An antibody Fv against an HxlR family transcriptional regulator

The starting design is an antibody Fv modelled around a loop of its target, an HxlR family transcriptional regulator from Methanocaldococcaceae. The loop sits between VH and VL, and VL also reaches a neighboring helical surface. Nothing has been assayed: all structures and effects on binding are computed predictions.

Target sequence: MENLLKLLAKKHVKEILQYLDTHGEVHFGQLHKDLNIHKGTLGNILDELVESEILNKRREETDALLPKTYYSLTNFGKRVLMVYKLCNALKKEDDTPIKIIYGDKVIASSY

Starting design: VH: EVQLQQSGAELVRPGALVKLSCKASGFSFTSKVIHWVKQRPEQGLEWIGWIRIGDGISIYDPRFRGKASITADTSSNTAYLQLSSLTSEDAAVYYCATVVTVNSVTKLYWGQGTTLTVSA VL: DIQMTQSPSSLFASLGGKVTITCKASQDVIGLLAWFQHKPGKGPRLLIHYADTLEPGIPSRFSGSGSGRDYSFSISNLEPEDIATYYCLQYSPLTTFGGGTKLEIK

Backbone model:
């Protein structure tokens, strides 16, 4: 849990996960182009996200002479995005209650 | 040792058909894709297509559809490039190639090339 | 399909010098671009993939750069063994080689 929060707080991570949520599976080069992140930095972050099971990494070797590397969110990765949504909700300065629901059960409330 | 051993030079007449071979060794042939590349001295390199050995599916650059046919024989670990209706434009060196990972290092391996001469 | 325009088609340079070769793609190839060295009697040798990533064992005097449709390849401190034909290759969809650049060194 502590390692997950540290990872999600790292520069570029939110941006990468939101991009993949919107675009699905994409090639490394597309991420580099659209997010304008240095290739070395991007590669290191993507490897860490794969190691943490937030991303899938798929190597395609069949449509061209050289292999391509693709990234996508895992089911866990899609759920992890809710951490950012919760953070945004907590930062709002209003009286709106926040409820966390797991399945059909409320597991946390702010009143 | 990963090797791609190609067949010897061919001299053929216009209009004929030729079948070039690429014998693989030192890796799992059935798990790989074999590519074919055409090289002409003044026109450079052109990718022809590939065959996925496991299921026999082949894909071609549009410029080679109707000209090239890529097949394989898993019993002999050999891929083939067949060229039909030969013209002087088909005179070239033809390479086969594959991507293999050995000891966690992924590398592109090439055959030695086969020279095809088309002579009236 | 994607066309690759490589220039120059040939060049002549001095030992210890530097040369630069360019490739322009007909559409954005998102950095899926490689550079190959080809010498007669041998298969092409991969030098650079992902536009600027040097292959293991390739000297650092080889370099690549670019994005989108426009890519460059340079060799510094030219050596006699660098006499070859050089090709770019896009591999975004399928595979397309550039027309090649024949390098002569004096």
């Amino acid at each position: 849990m502590e390692n997950l929060l540290k990872l999600l707080a790292k520069k570029h991570v939110k941006e990468i996960l939101q991009y993949l949520d919107t675009h699905g599976e994409v090639h490394f080069g597309q991420l580099h182009k659209d997010l304008n992140i240095h290739k070395g930095t991007l590669g290191n972050i993507l490897d860490e996200l794969v190691e943490s099971e937030i991303l899938n990494k798929r190597r395609e070797e069949t449509d061209a002479l050289l292999p391509k590397t693709y990234y996508s969110l895992t089911n866990f990765g899609k759920r992890v995005l809710m951490v950012y949504k919760l953070c945004n909700a907590l930062k709002k300065e209003d009286d709106t209650p926040i409820k966390i629901i797991y399945g059909d059960k409320v597991i946390a409330s702010s009143y | 040792e990963v090797q791609l051993q190609q067949s010897g030079a061919e001299l053929v007449r216009p209009g004929a058909l030729v079948k070039l071979s690429c014998k693989a060794s030192g890796f799992s042939f059935t798990s790989k894709v074999i590519h074919w590349v055409k090289q002409r001295p003044e026109q450079g390199l052109e990718w022809i297509g590939w065959i996925r050995i496991g299921d026999g599916i082949s894909i071609y650059d549009p410029r080679f559809r109707g000209k090239a046919s890529i097949t394989a024989d898993t019993s002999s670990n050999t891929a083939y490039l067949q060229l039909s209706s030969l013209t002087s434009e088909d005179a070239a060196v033809y390479y086969c190639a594959t991507v293999v990972t050995v000891n966690s290092v992924t590398k592109l391996y090439w055959g030695q090339g086969t020279t095809l001469t088309v002579s009236a | 399909d994607i066309q690759m325009t490589q220039s120059p088609s040939s060049l002549f340079a001095s030992l210890g010098g530097k040369v630069t070769i360019t490739c322009k793609a007909s559409q954005d190839v998102i950095g899926l671009l490689a550079w190959f060295q080809h010498k007669p009697g041998k298969g092409p040798r991969l030098l650079i993939h992902y536009a600027d990533t040097l292959e293991p064992g390739i000297p650092s005097r080889f370099s690549g750069s670019g994005s989108g449709r426009d890519y460059s390849f340079s060799i510094s401190n030219l050596e006699p063994e660098d006499i070859a034909t050089y090709y770019c290759l896009q591999y975004s969809p399928l595979t397309t080689f550039g027309g090649g650049t024949k390098l002569e060194i004096k």

Numbering is sequential along each chain. Binder residues are marked VH or VL, and unmarked residues belong to the target. In the target loop, Leu65 lies among VH His35, Leu108 and Trp110 and VL Leu89 and Thr95. VL Tyr91 rests against Leu66 and Lys68, and its backbone hydrogen bonds to Lys68. On the helices, VL Asp28 and Asp52 form salt bridges with Lys33 and Lys39, respectively. Each mutant is made from, and compared with, the best design so far, called the template.

The first mutant combines VH leucine 108 to alanine, VL tyrosine 50 to glycine and VL leucine 89 to arginine, and is predicted to bind far more loosely. In the template, both leucines touch Leu65, and the tyrosine hydrogen bonds to the Thr69 backbone. The mutant cannot be placed reliably. Lost packing and a charge beside Leu65 are plausible causes, but their effects cannot be separated.

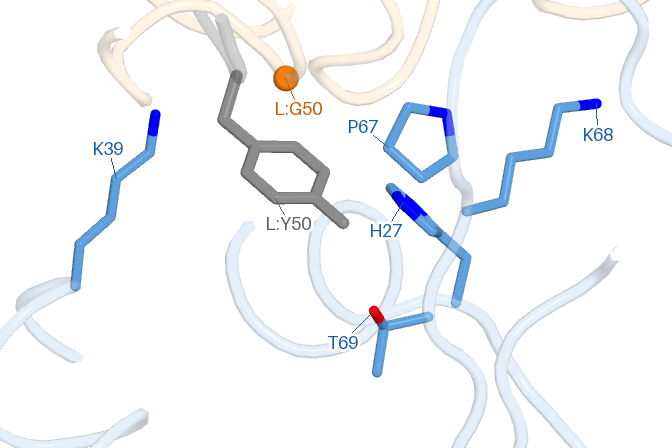
VL tyrosine 50 to glycine near Lys39 and Thr69, with the old side chain gray, the new residue orange and target residues blue. Dashes in these pictures mark polar contacts in a single prediction; the discussion ignores those that don't recur across predictions.

Changing VH leucine 108 to isoleucine, VL tyrosine 91 to proline and VL proline 93 to glycine is expected to lower affinity sharply. No dependable pose emerges. The ring against Leu66 and Lys68 is gone, and moving a proline may reshape CDR-L3, though no single mutation can be blamed.

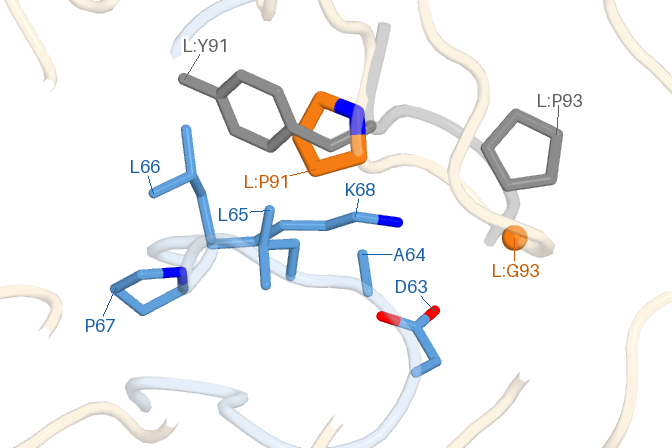
VL tyrosine 91 to proline and proline 93 to glycine, overlaid on the template pose beside Asp63 through Lys68.

Carrying VL leucine 32 to serine, alanine 34 to serine and tyrosine 91 to alanine, the binder forms a much weaker predicted interaction. Its position is uncertain, but two side chains that lay against Lys68 are shortened, which probably leaves that lysine poorly supported.

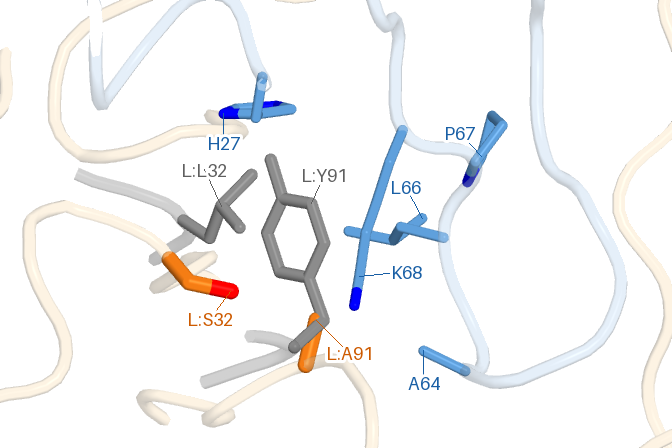
VL tyrosine 91 to alanine and leucine 32 to serine, overlaid on the template pose near Leu66 and Lys68.

VL tyrosine 91 to isoleucine, on its own, is computed to be strongly destabilizing for binding. There is no trustworthy structure to inspect. A short, branched side chain presumably cannot cover Leu66 and Lys68 as the flat ring does.

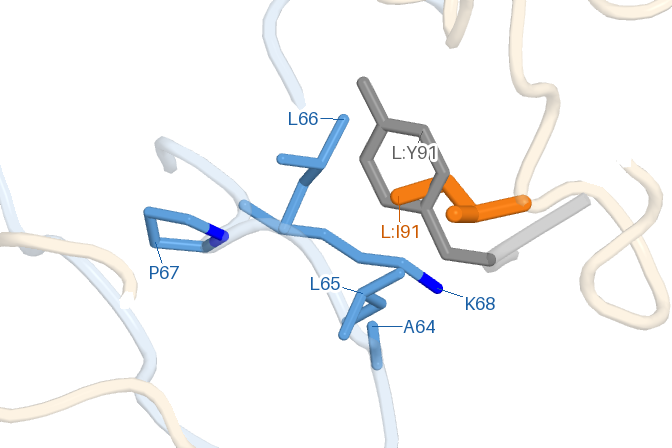
VL tyrosine 91 to isoleucine, beside Leu66, Pro67 and Lys68.

A mutant with VH arginine 52 to tyrosine, VH leucine 108 to tryptophan and VL leucine 89 to alanine is predicted to be a far looser binder. The arginine only grazes Thr62 in the template, whereas both leucines line the Leu65 pocket. Enlarging one wall while trimming another may distort it, although the new contacts are unresolved.

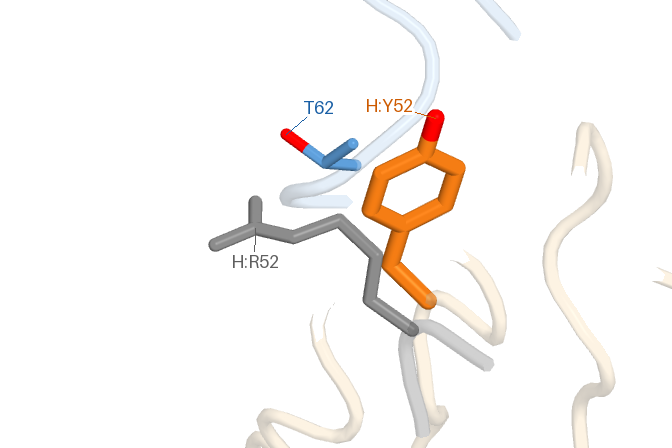
VH arginine 52 to tyrosine, overlaid on the template pose next to Thr62.

VL serine 92 to tyrosine is expected to raise affinity, and this mutant becomes the template. The serine's backbone hydrogen bond to Lys68 gives way to a glancing contact with Gln30. VH Thr106 gains packing on Arg59, while contacts fall away between VH Trp50 and Asp63, VL Tyr50 and Thr69, and VL Leu89 and Leu65. These shifts do not readily explain the gain.

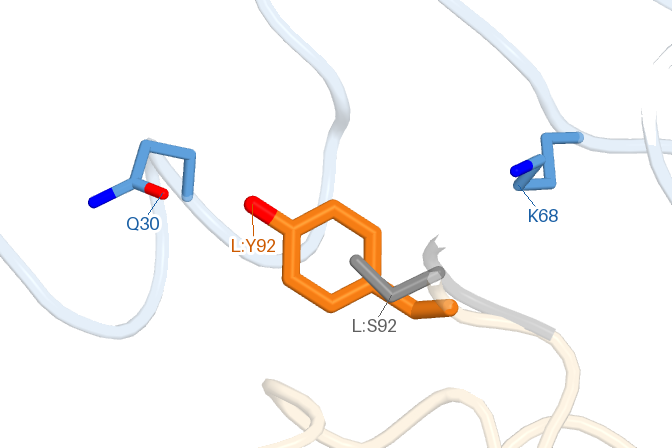
VL serine 92 to tyrosine, with Gln30 and Lys68.

With VL tyrosine 91 to phenylalanine, the modelled interaction is weaker than the new template's. The contacts with Leu66 and Lys68 persist; elsewhere, VL Phe36 meets Leu66 and VL Ile30 leaves Gln30. The hydroxyl appears to matter, though the contacts do not show why.

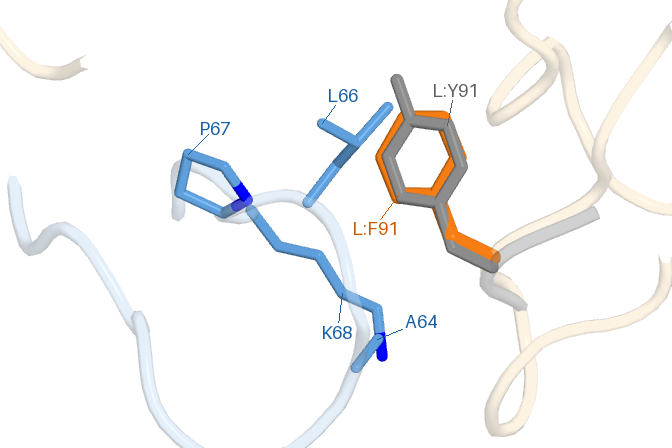
VL tyrosine 91 to phenylalanine, beside Leu66 and Lys68.

VL leucine 89 to glutamine is predicted to destabilize binding. The leucine only brushes Leu65 and Leu66 in this template, yet the mutant has no reliable pose. A polar amide may be unwelcome so near two hydrophobic side chains.

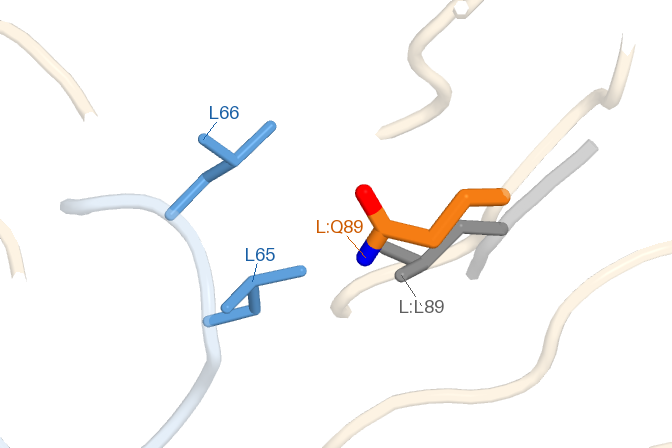
VL leucine 89 to glutamine, near Leu65 and Leu66.

VL tyrosine 91 to glutamine gives a binder predicted to be looser than the template. The glutamine packs along Ala64 to Leu66 and hydrogen bonds to the Leu65 and Leu66 backbone, but no longer lies against Lys68. VH Thr106 also loses its packing on Arg59. The added hydrogen bonds apparently do not make up for the ring.

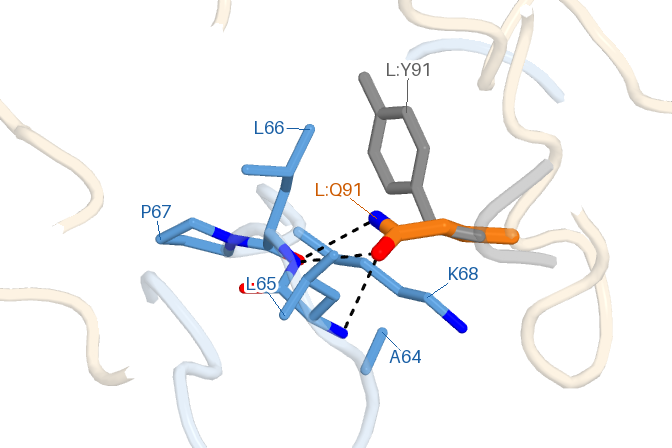
VL tyrosine 91 to glutamine, alongside Ala64 through Lys68.

VH valine 33 to tyrosine is expected to lower affinity. The ring keeps the valine's contact with Thr62 and adds Glu61, and VH Trp50 engages Asp63. However, VH Arg52 leaves Thr62, and VH Thr106 trades its hydrogen bond and packing with Arg59 for contact with Pro67. The extra bulk may cost its neighbors more than it contributes.

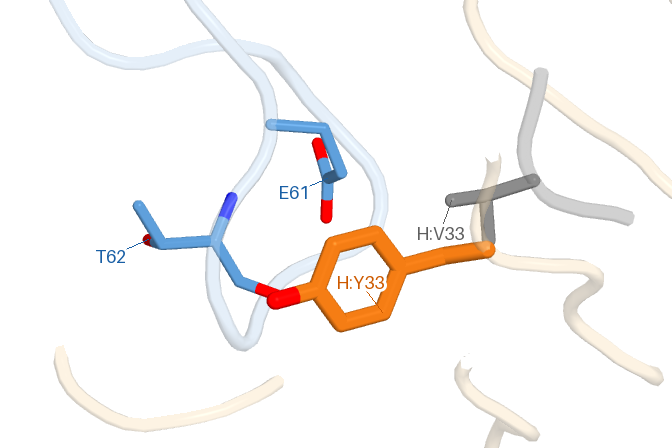
VH valine 33 to tyrosine, next to Glu61 and Thr62.

Carrying VL tyrosine 91 to leucine, the binder forms a far weaker predicted interaction. As with isoleucine, no credible pose results, suggesting that hydrophobicity alone is not enough to hold Leu66 and Lys68.

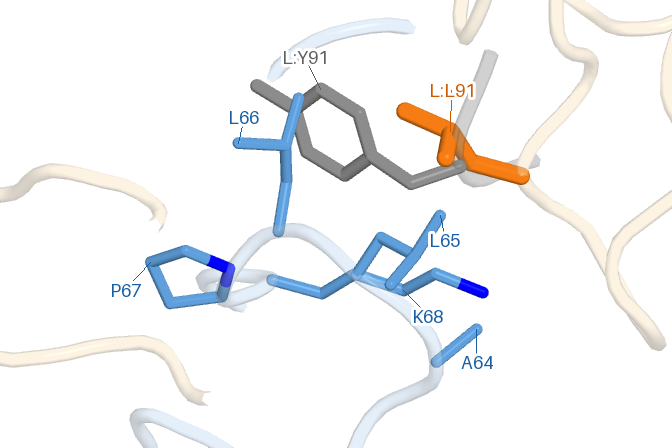
VL tyrosine 91 to leucine, beside Leu66, Pro67 and Lys68.

Together, VL glycine 31 to leucine, leucine 32 to alanine and threonine 95 to serine are computed to stabilize binding, and all three enter the template. Where glycine had no steady partner, VL Leu31 nestles against Phe28, Gly29, His32 and Lys39. VL Ala32 gives up contact with His27 and Lys68, while VL Ser95 keeps the hydrogen bond to the Leu65 backbone without the packing. The new cover on the helices plausibly outweighs these losses, but no mutant isolates it.

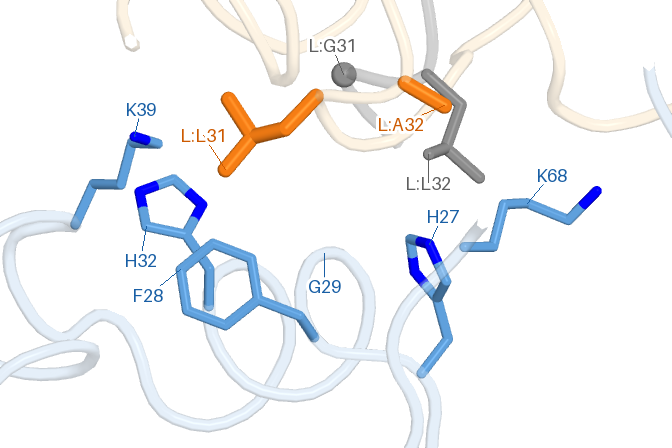
VL glycine 31 to leucine and leucine 32 to alanine, with Phe28, Gly29, His32, Lys39 and Lys68.

VL tyrosine 50 to leucine is predicted to bind on par with the template, which stays unchanged. Hydrogen bonds to His27 and the Thr69 backbone disappear, but the leucine lies against Phe28 and Lys39, and VH Trp50 picks up Thr62 and Asp63. The gains and losses seem to cancel.

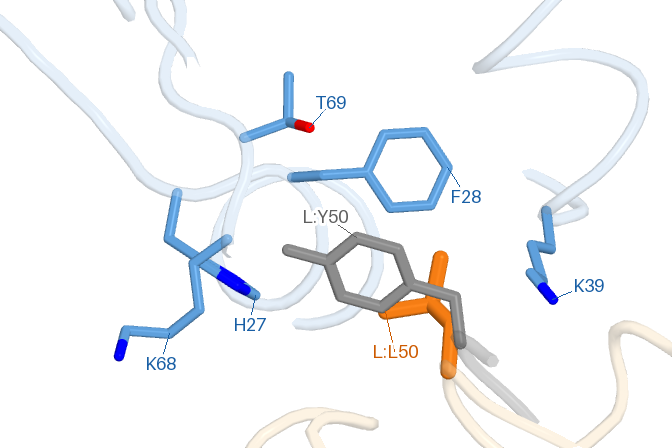
VL tyrosine 50 to leucine, among His27, Phe28, Lys39 and Thr69.

VL isoleucine 30 to leucine is expected to raise affinity and is carried forward. The side chain stays on Gly29 and exchanges His27 and Gln30 for Lys33. Branching farther from the backbone may give a better fit along the helix, against the lysine's hydrocarbon stem.

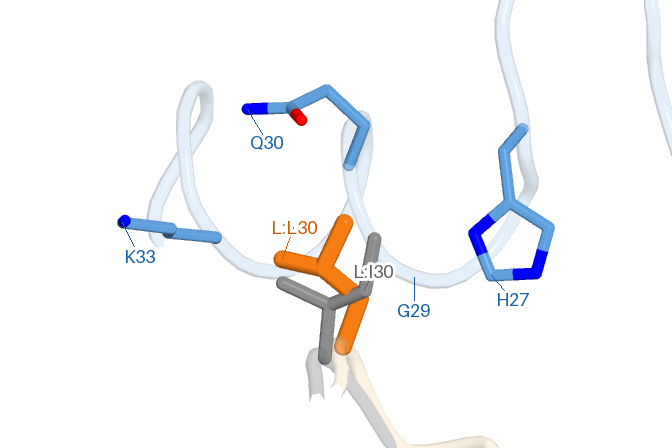
VL isoleucine 30 to leucine, with His27, Gly29, Gln30 and Lys33.

With VL tyrosine 50 to phenylalanine, threonine 53 to valine and leucine 94 to isoleucine, the modelled interaction is weaker than the template's. Removing two hydroxyls removes their hydrogen bonds to His27, Thr69 and Lys39, though VL Phe50 bonds to Lys39 through its backbone. VL position 94 remains peripheral. Since leucine is tolerated at VL position 50, suspicion falls on the loss of VL Thr53, but that mutation is not tested alone.

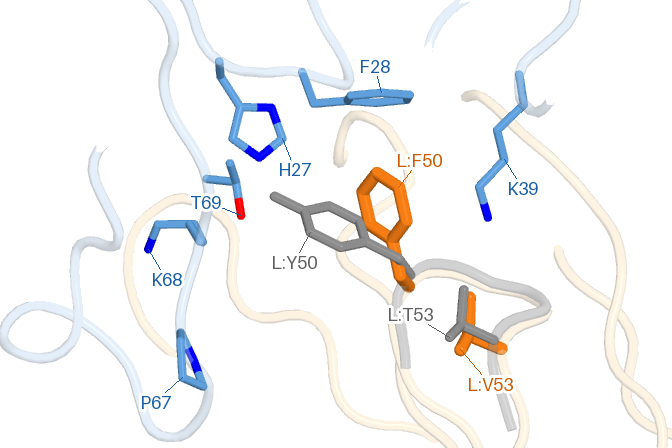
VL tyrosine 50 to phenylalanine and threonine 53 to valine, near His27, Phe28, Lys39 and Thr69.

VL leucine 30 to threonine is predicted to be destabilizing for binding. Threonine keeps Gly29 and hydrogen bonds to His27, but no longer reaches Lys33, and VL Leu31 slips off Phe28. Nonpolar reach seems worth more here than the new bond.

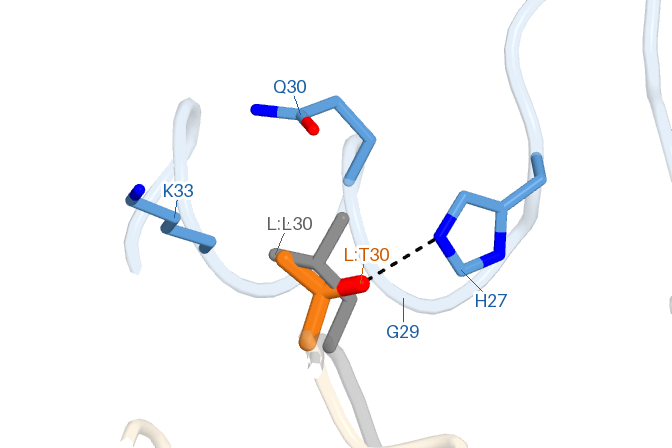
VL leucine 30 to threonine, beside His27, Gly29 and Lys33.

The best design overall is predicted to bind far better than the start. Its mutations are all in VL: isoleucine 30 to leucine, glycine 31 to leucine, leucine 32 to alanine, serine 92 to tyrosine and threonine 95 to serine.

Final design: VH: EVQLQQSGAELVRPGALVKLSCKASGFSFTSKVIHWVKQRPEQGLEWIGWIRIGDGISIYDPRFRGKASITADTSSNTAYLQLSSLTSEDAAVYYCATVVTVNSVTKLYWGQGTTLTVSA VL: DIQMTQSPSSLFASLGGKVTITCKASQDVLLALAWFQHKPGKGPRLLIHYADTLEPGIPSRFSGSGSGRDYSFSISNLEPEDIATYYCLQYYPLSTFGGGTKLEIK

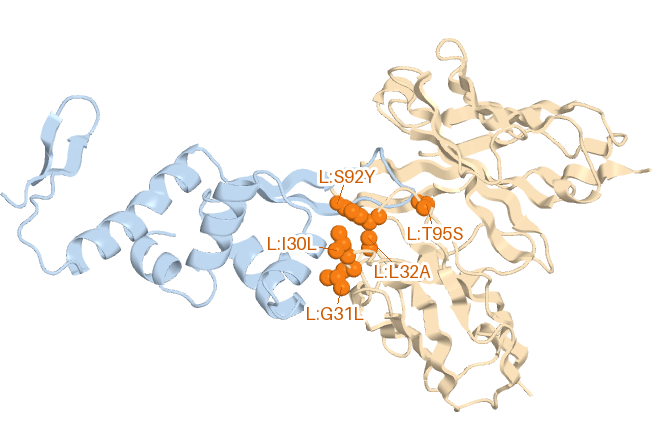
The final complex, with the target pale blue, the binder pale orange and side chains that differ from the start as orange spheres.

The predictions favor a binder that encloses the target's Leu65 and Leu66 in hydrophobic side chains, keeping leucines at VH 108 and VL 89. They favor tyrosine at VL 91 over every replacement tried, and another tyrosine at VL 92, which rests on His27 and Lys68 in the final model. On the helices, they prefer leucines at VL 30 and 31, the latter tested only together with VL Ala32 and Ser95. The best design also keeps polar partners for the lysines there: VL Asp28 for Lys33, and VL Asp52 and Thr53 for Lys39. VL 50 accepts tyrosine or leucine. The changes to avoid, by these predictions, are aliphatic residues at VL 91, polar ones at VL 89 or 30, and a bulky ring at VH 33.